# Tuning a two-helix minibinder against acetyl-CoA carboxylase

How do you cover a greasy patch without stranding the polar groups around it? That was the problem posed by this site on acetyl-CoA carboxylase from Liquorilactobacillus. Its helices presented isoleucine, leucine and tyrosine alongside lysines, asparagines and a glutamate, so a binder had to meet both kinds of chemistry at once.

Target sequence: MAEMPSNNQAIKETYLISQRITQHFHPHTKARYQILVVNNRFDQVFNFFFELQRSSQLPHSFPLHQVTYYDLAFLEKIIQLLQAEYGFTFTFRNFTGLFWPSTQQKISKHFRFKLANNLFNKDNLANNNSQNS

The starting minibinder, 70 residues long: GEDMTPEEGAARRAELEAQLDVLEERLDRAAAEKLRGDITQAQLNEINRRSMREAAPIVKEFGEVLEASQ

Here is the predicted structure of the unmutated complex.
């Protein structure tokens, strides 16, 4: 049925995540940012959070979006789209033992937070190349 | 106070989803080309970036039509 909202279009999910990132990301802030993706195996969803850490403070998490189409290849598409647009560092929780279906790369462990001013320049994109290959 | 009937909104959203399907197919082809070694990661990133830029106004209109057709 064409009338049902589709949750299996990676482009639409990525746009929604990007809009929520824009609401929280302020490149002039002296803070570090990362995107946290949590694999909720019990509810079978992927939860996206924008994490901010100011100097000497505990990380602060803002919910971005819940991806309910529980498919790792679908998630891989979303990640690739976000990485093409932004130089974000991604942290993946509860993905132990899983591999990205199309690239056959092991899903990466926790990365350190990045400085905010590195997310949108050409050097920041170079710093993320290890995930793009 | 909405400008659209539910039937009109559903029809327009279906058209917009069809446009997004075309972009989704482009992404799938580019990913396959990358896996075959036909393009580089940088080339895949550029295709993905352009596709998201093309998709942005389509997804925005989708949301606006949804609101207007309640």
């Amino acid at each position: 049925m064409a009338e049902m909202p589709s949750n299996n279009q990676a482009i639409k999910e990525t746009y929604l995540i990007s809009q929520r990132i824009t609401q929280h990301f302020h490149p002039h802030t002296k803070a570090r940012y990362q995107i946290l993706v949590v694999n909720n195996r019990f509810d079978q969803v992927f939860n996206f959070f924008f994490e901010l850490q100011r100097s000497s403070q505990l990380p602060h998490s803002f919910p971005l979006h819940q991806v309910t189409y529980y498919d790792l290849a679908f998630l891989e598409k979303i990640i690739q789209l976000l990485q093409a647009e932004y130089g974000f560092t991604f942290t993946f929780r509860n993905f132990t033992g899983l591999f990205w279906p199309s690239t056959q790369q092991k899903i990466s462990k926790h990365f350190r937070f990045k400085l905010a001013n590195n997310l949108f320049n050409k050097d920041n994109l170079a710093n993320n190349n290890s995930q793009n290959s | 106070g909405e400008d659209m009937t539910p039937e009109e909104g559903a029809a327009r959203r279906a058209e917009l989803e069809a446009q997004l399907d075309v972009l989704e197919e482009r992404l799938d082809r580019a990913a396959a080309e990358k896996l075959r070694g036909d393009i580089t990661q940088a080339q895949l990133n550029e295709i993905n970036r352009r596709s998201m830029r093309e998709a942005a106004p389509i997804v925005k209109e989708f949301g606006e039509v949804l609101e207007a057709s309640q």

Nothing here was measured in a lab: every structure and binding effect is a computational prediction. Each mutant was made from the best design so far and compared with it.

## 1. L27→M and Q41→W

L27, on the binder's first helix, rested against target I11 and L81, while Q41, on the second, had no steady partner. The double mutant was predicted to perform far worse than the starting design and was dropped.

No reliable pose emerged, so contacts could not explain the result. Either the flexible methionine or the bulky tryptophan could have been responsible.

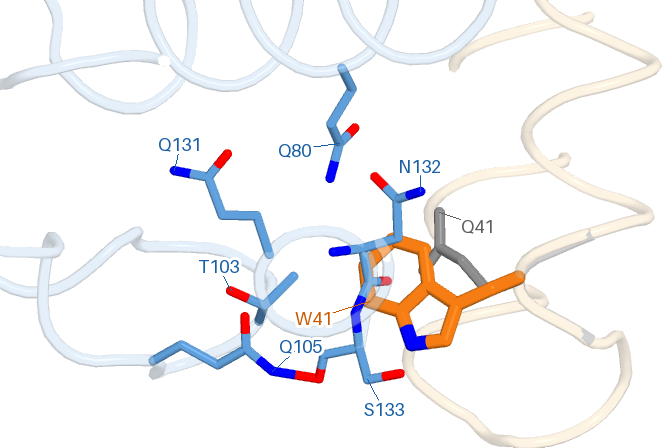
Q41→W is placed on the starting pose near target Q80, T103 and Q105, with the old side chain gray, the new one orange and target residues blue. Each close-up shows one of several predicted models, with close polar atoms joined by dashes; some don't hold up in repeat predictions, and the text doesn't count them.

## 2. E17→K and D21→R

On helix 1, E17 formed a salt bridge with target K12 and hydrogen bonds with target S6 and Q9. D21 also hydrogen-bonded to that glutamine. Reversing both charges made the design bind far worse in the prediction, and the start was retained.

The complex could not be modeled with confidence. Plausibly, placing positive side chains near target K12 turned attraction into repulsion.

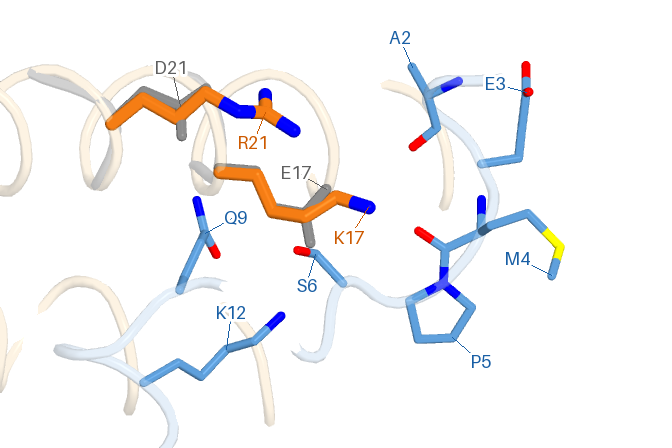
E17→K and D21→R are overlaid on the starting pose beside target S6, Q9 and K12.

## 3. N45→K and M52→I

On helix 2, N45 touched target A84, and M52 nestled among target I11, T14, Y15 and L81. The pair of swaps was computed to be strongly unfavorable for binding and was discarded.

K45 still touched target A84, but I52 reached only L81. Isoleucine is shorter than methionine and branches close to the backbone, so it probably filled this space poorly, although the new lysine may also have contributed.

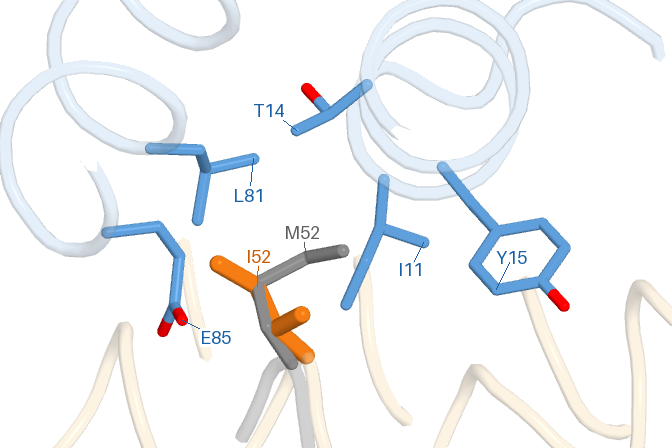
M52→I is shown among target I11, T14, Y15, L81 and E85.

## 4. E17→N and D21→Y

These swaps put neutral residues in place of the helix 1 acids that engaged target S6, Q9 and K12. The modeled complex suggested that they tightened binding, and this mutant became the best design so far.

N17 hydrogen-bonded to target K12, and Y21 lay against target Q9. The pose shifted, drawing binder L23 and A55 away from target I11 and ending E24's packing against target A10. The salt bridge at position 17 was apparently dispensable, though neither swap could be credited alone.

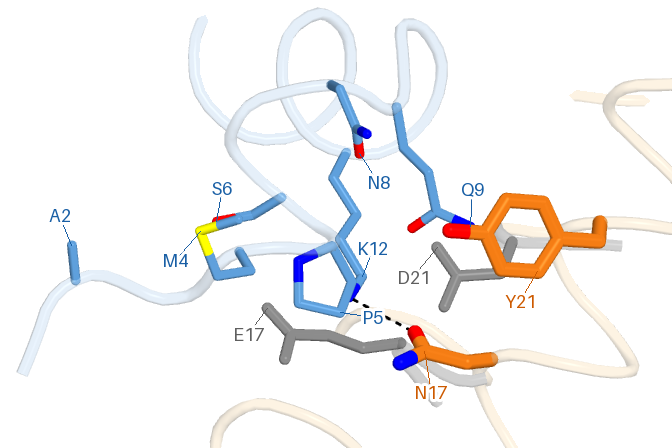
E17→N and D21→Y appear with target S6, N8, Q9 and K12.

## 5. L44→Q

L44, on helix 2, made no consistent contact with the target. The glutamine mutant outperformed the best design so far in predicted binding and was carried forward.

Q44 only grazed target Q80, too little to explain the gain. An amide may simply have suited the edge of the interface better than a greasy side chain.

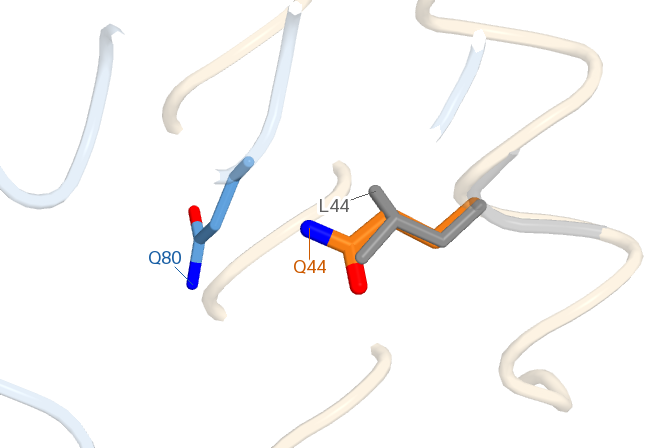
L44→Q is shown near target Q80, with the old binder overlaid on the new pose.

## 6. L20→K

In the current pose, L20 on helix 1 leaned against target K12. The lysine mutant was predicted to perform far worse than the best design so far, so leucine stayed.

There was no trustworthy pose to inspect. Leucine can pack along the hydrocarbon stem of a lysine, whereas a second lysine would probably bring like charges together.

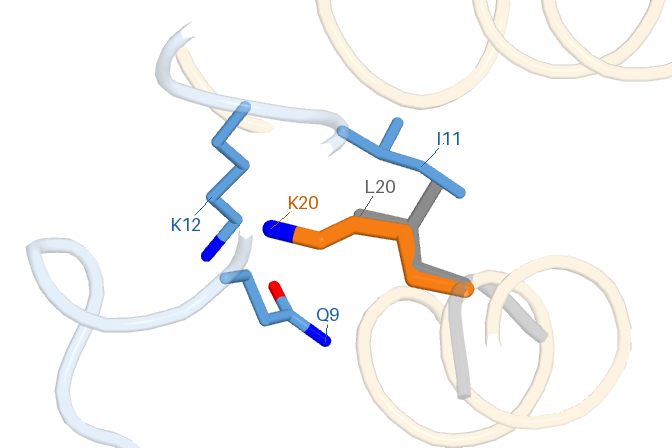
L20→K is placed on the earlier pose beside target Q9, I11 and K12.

## 7. E24→I

E24, on helix 1, hydrogen-bonded to the target backbone at A10 and I11, packed against I11 and formed a salt bridge with target K77. Isoleucine made predicted binding far worse and was not kept.

The mutant's placement was uncertain. Isoleucine's side chain cannot form hydrogen bonds, so it likely left the target's backbone and lysine without a polar partner.

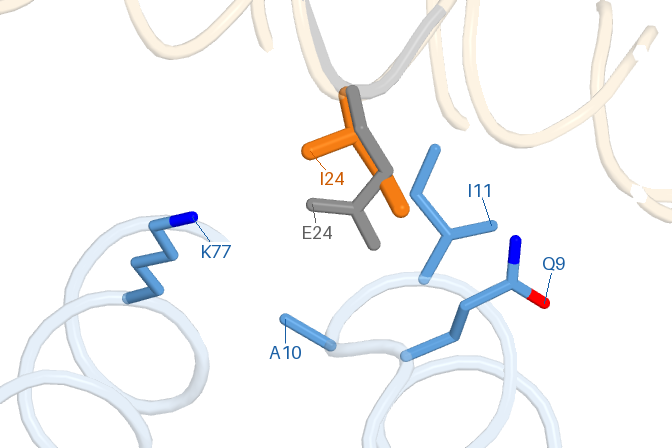
E24→I is overlaid on the earlier pose with target Q9, A10, I11 and K77.

## 8. E24→N and L27→I

Binder E24, which linked the target backbone to K77, was changed together with L27, one turn along and touching target I11 and L81. The pair was predicted to be favorable for binding, and both swaps joined the best design so far.

N24 hydrogen-bonded to the target's N7 backbone and K77 while staying against I11, and I27 kept leucine's partners. As the pose shifted, target N8 gained hydrogen bonds from binder N17 and packing from L20. This suggested that position 24 needed hydrogen bonding more than charge, though the two swaps were not tested separately.

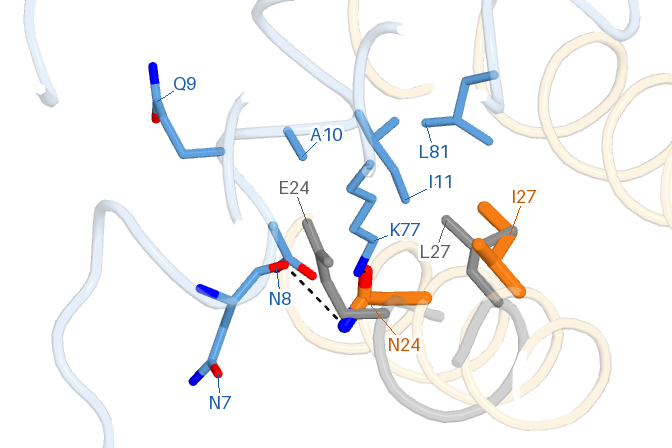
E24→N and L27→I are shown with target N7, N8, I11, K77 and L81.

## 9. N17→D and F62→Y

Binder N17 hydrogen-bonded to target N8 and K12, and F62, on helix 2, pressed against the same lysine. The modeled complex suggested that these swaps left binding about unchanged, and neither was adopted.

D17 kept the bonds to target N8 and formed a salt bridge with K12, while Y62 added a hydrogen bond to that lysine. Such interactions compete with water, which may be why they brought no net gain.

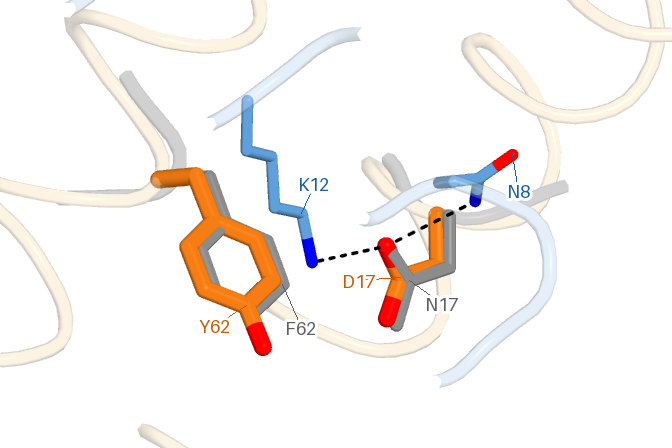
N17→D and F62→Y appear beside target N8 and K12.

## 10. R53→H

R53, on helix 2, had no lasting partner on the target. The histidine mutant roughly matched the best design so far in predicted binding, and arginine remained.

H53 formed a hydrogen bond with target E85. At the rim of the interface, that bond was probably worth little.

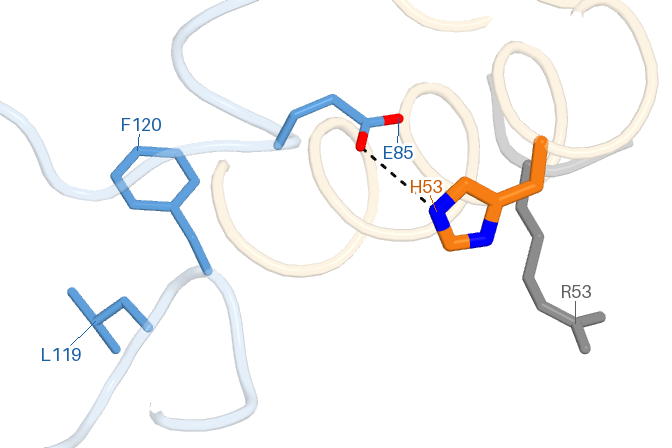
R53→H is shown near target E85, L119 and F120.

## 11. D28→W and K60→I

D28, on helix 1, formed a salt bridge with target K77, while K60, on helix 2, just brushed target Y15. This mutant was predicted to perform far worse than the best design so far and was set aside.

W28 lay against target A73 and K77, and I60 remained marginal. The binder shifted, bringing I27 against target K77 but losing N17's side-chain bond and L20's packing with target N8, along with N24's bond to target N7. Trading a salt bridge for a bulky ring was the likelier cause, although it was not isolated.

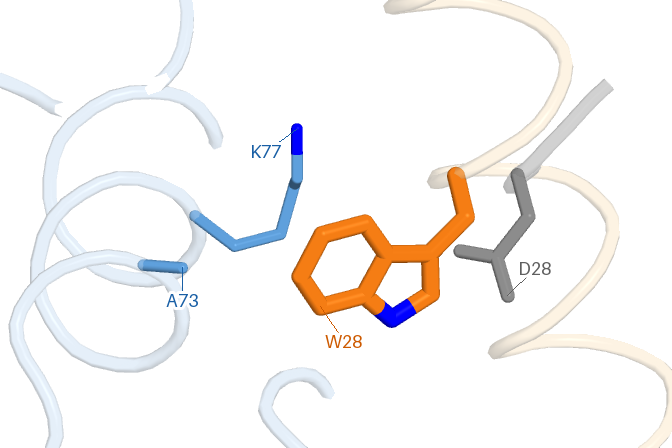
D28→W appears with target A73 and K77.

## 12. M52→L

Binder M52 still spanned target I11, T14, Y15 and L81. With leucine there, the design was expected to bind about as well as before, so methionine was retained.

L52 touched target T14, L81 and E85, giving up I11 and Y15. Unlike the isoleucine in mutant 3, it still reached T14, perhaps because leucine branches farther from the backbone.

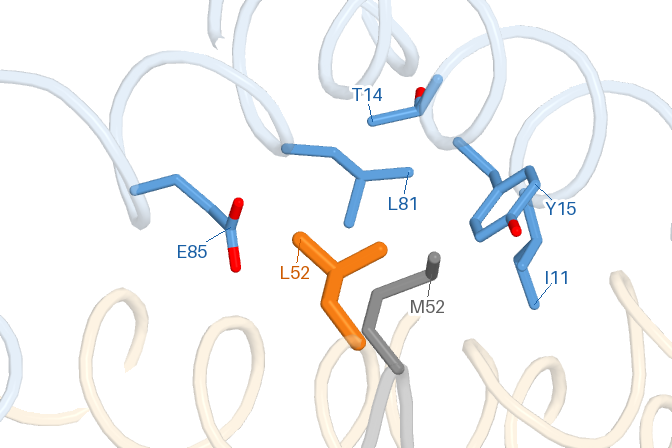
M52→L is shown among target I11, T14, Y15, L81 and E85.

## 13. R49→P and A55→V

On helix 2, R49 hydrogen-bonded to the backbone of target A84, and A55 scarcely reached target I11. Together the swaps were computed to be highly unfavorable for binding and were dropped.

No convincing complex was obtained. Proline would remove arginine's hydrogen bond and could kink the helix, but crowding by valine could not be excluded.

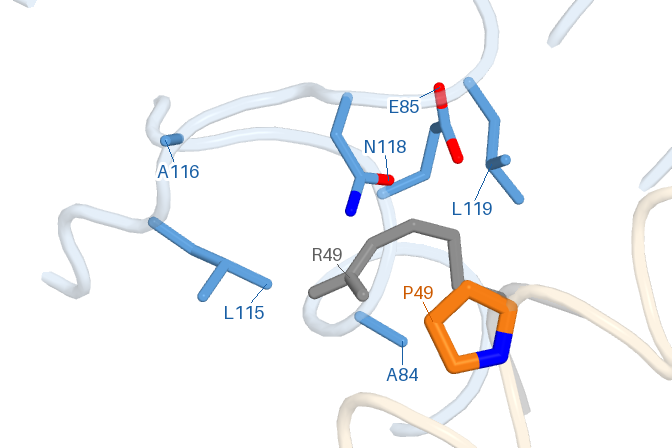
R49→P is placed on the earlier pose near target A84 and E85.

## 14. R49→I and M52→L

This mutant changed binder R49, the partner of target A84's backbone, along with M52 in the hydrophobic patch. The modeled complex suggested much looser binding, and the best design so far stood.

I49 touched target A84 without a hydrogen bond, and L52 contacted target T14 and L81. Since M52→L alone had been about neutral, the loss pointed to R49→I, at least in this combination. Packing apparently could not replace arginine's polar contact.

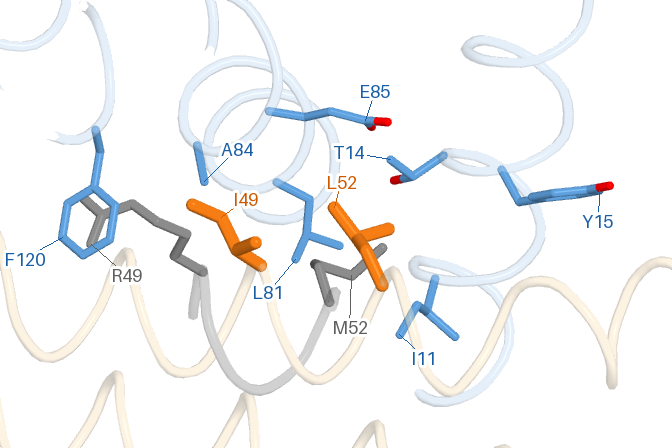
R49→I and M52→L appear with target T14, Y15, L81, A84 and E85.

## 15. L23→D and M52→E

L23, on helix 1, only skimmed target I11, whereas M52 sat against target I11, T14, Y15 and L81. With acids at both positions, predicted binding fell far short of the best design so far, and neither was kept.

The pose was unresolved. Burying a charge at position 52 would probably be costly, and aspartate may also have destabilized helix 1.

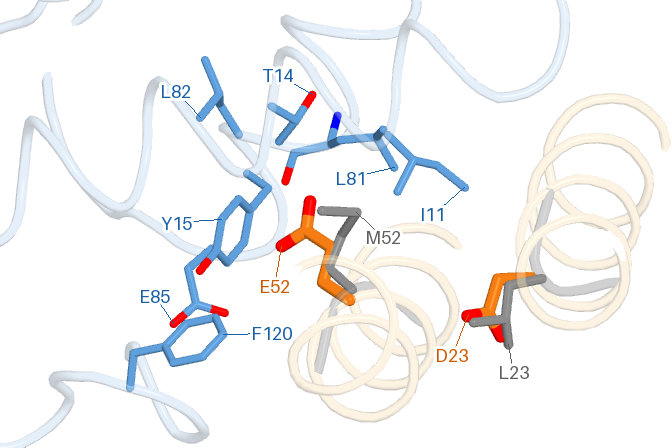
L23→D and M52→E are overlaid on the earlier pose among target I11, T14, Y15, L81 and E85.

## 16. M52→Y

Here an aromatic ring replaced the binder methionine lying between target I11, T14, Y15 and L81. The mutant was predicted to perform far worse than the best design so far and was rejected.

Y52 hydrogen-bonded to target S18 and the T14 backbone and packed against T14 and Y15, but left I11 and L81. The pose moved, separating binder N24 from target N7 and binder L35 from target S102 and T103. Tyrosine seemed too large for the space, and its hydrogen bonds did not compensate.

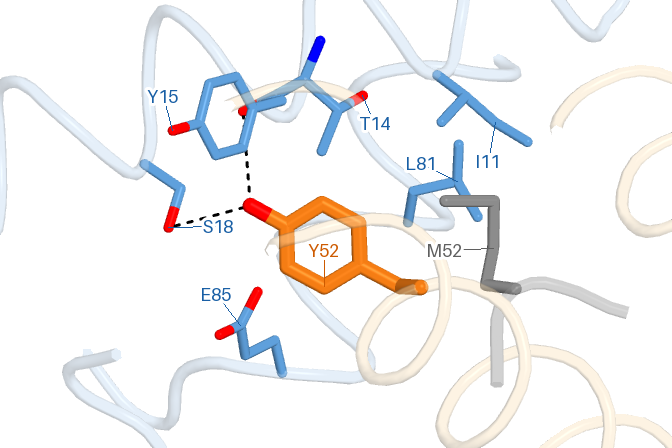
M52→Y is shown with target I11, T14, Y15, S18 and L81.

## The best design overall

Mutant 8 ranked highest, with this sequence: GEDMTPEEGAARRAELNAQLYVLNERIDRAAAEKLRGDITQAQQNEINRRSMREAAPIVKEFGEVLEASQ

It carried E17→N, D21→Y, E24→N, L27→I and L44→Q. Its predicted binding was far better than that of the start, and its interface was modeled with confidence.

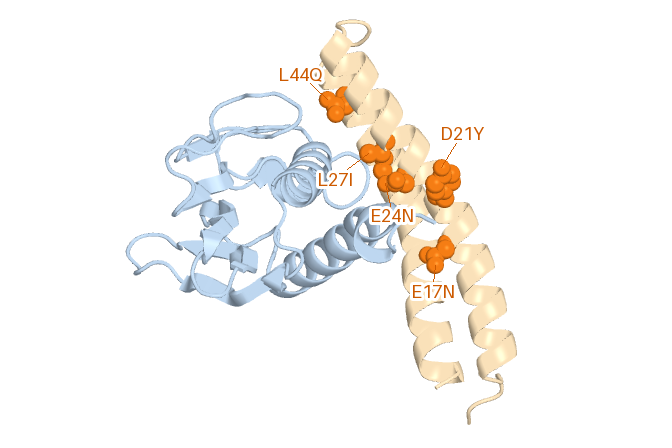
The whole final complex is shown with the target pale blue, the binder pale orange and side chains that differ from the start as orange spheres.

## What this target wants from a binder

The predictions favored an aliphatic center over target I11, T14, Y15 and L81. Binder position 52 did best with methionine or leucine, both of which reached target T14 and L81, and position 27 accommodated leucine or isoleucine. Binder L20, A56, V59 and F62 extended the packing over target K12 and Y15, while L35 met the target loop at S102 and T103.

Around that center, they favored well-placed polar groups: asparagine or aspartate at binder position 17 for target N8 and K12, asparagine at 24 for the target backbone and K77, aspartate at 28 for K77, and arginine at 49 for the backbone of target A84. The binder's Y21 arrived in a favorable pair, and Q44 helped without an obvious contact. Extra hydrogen bonds at the rim added little.

The predictions argued against positive charge near target K12, hydrophobic replacements at binder positions 24 and 49, and tyrosine at 52. With less certainty, because the swaps came in pairs, they also disfavored tryptophan at 28, proline within helix 2, and isoleucine or an acid at 52.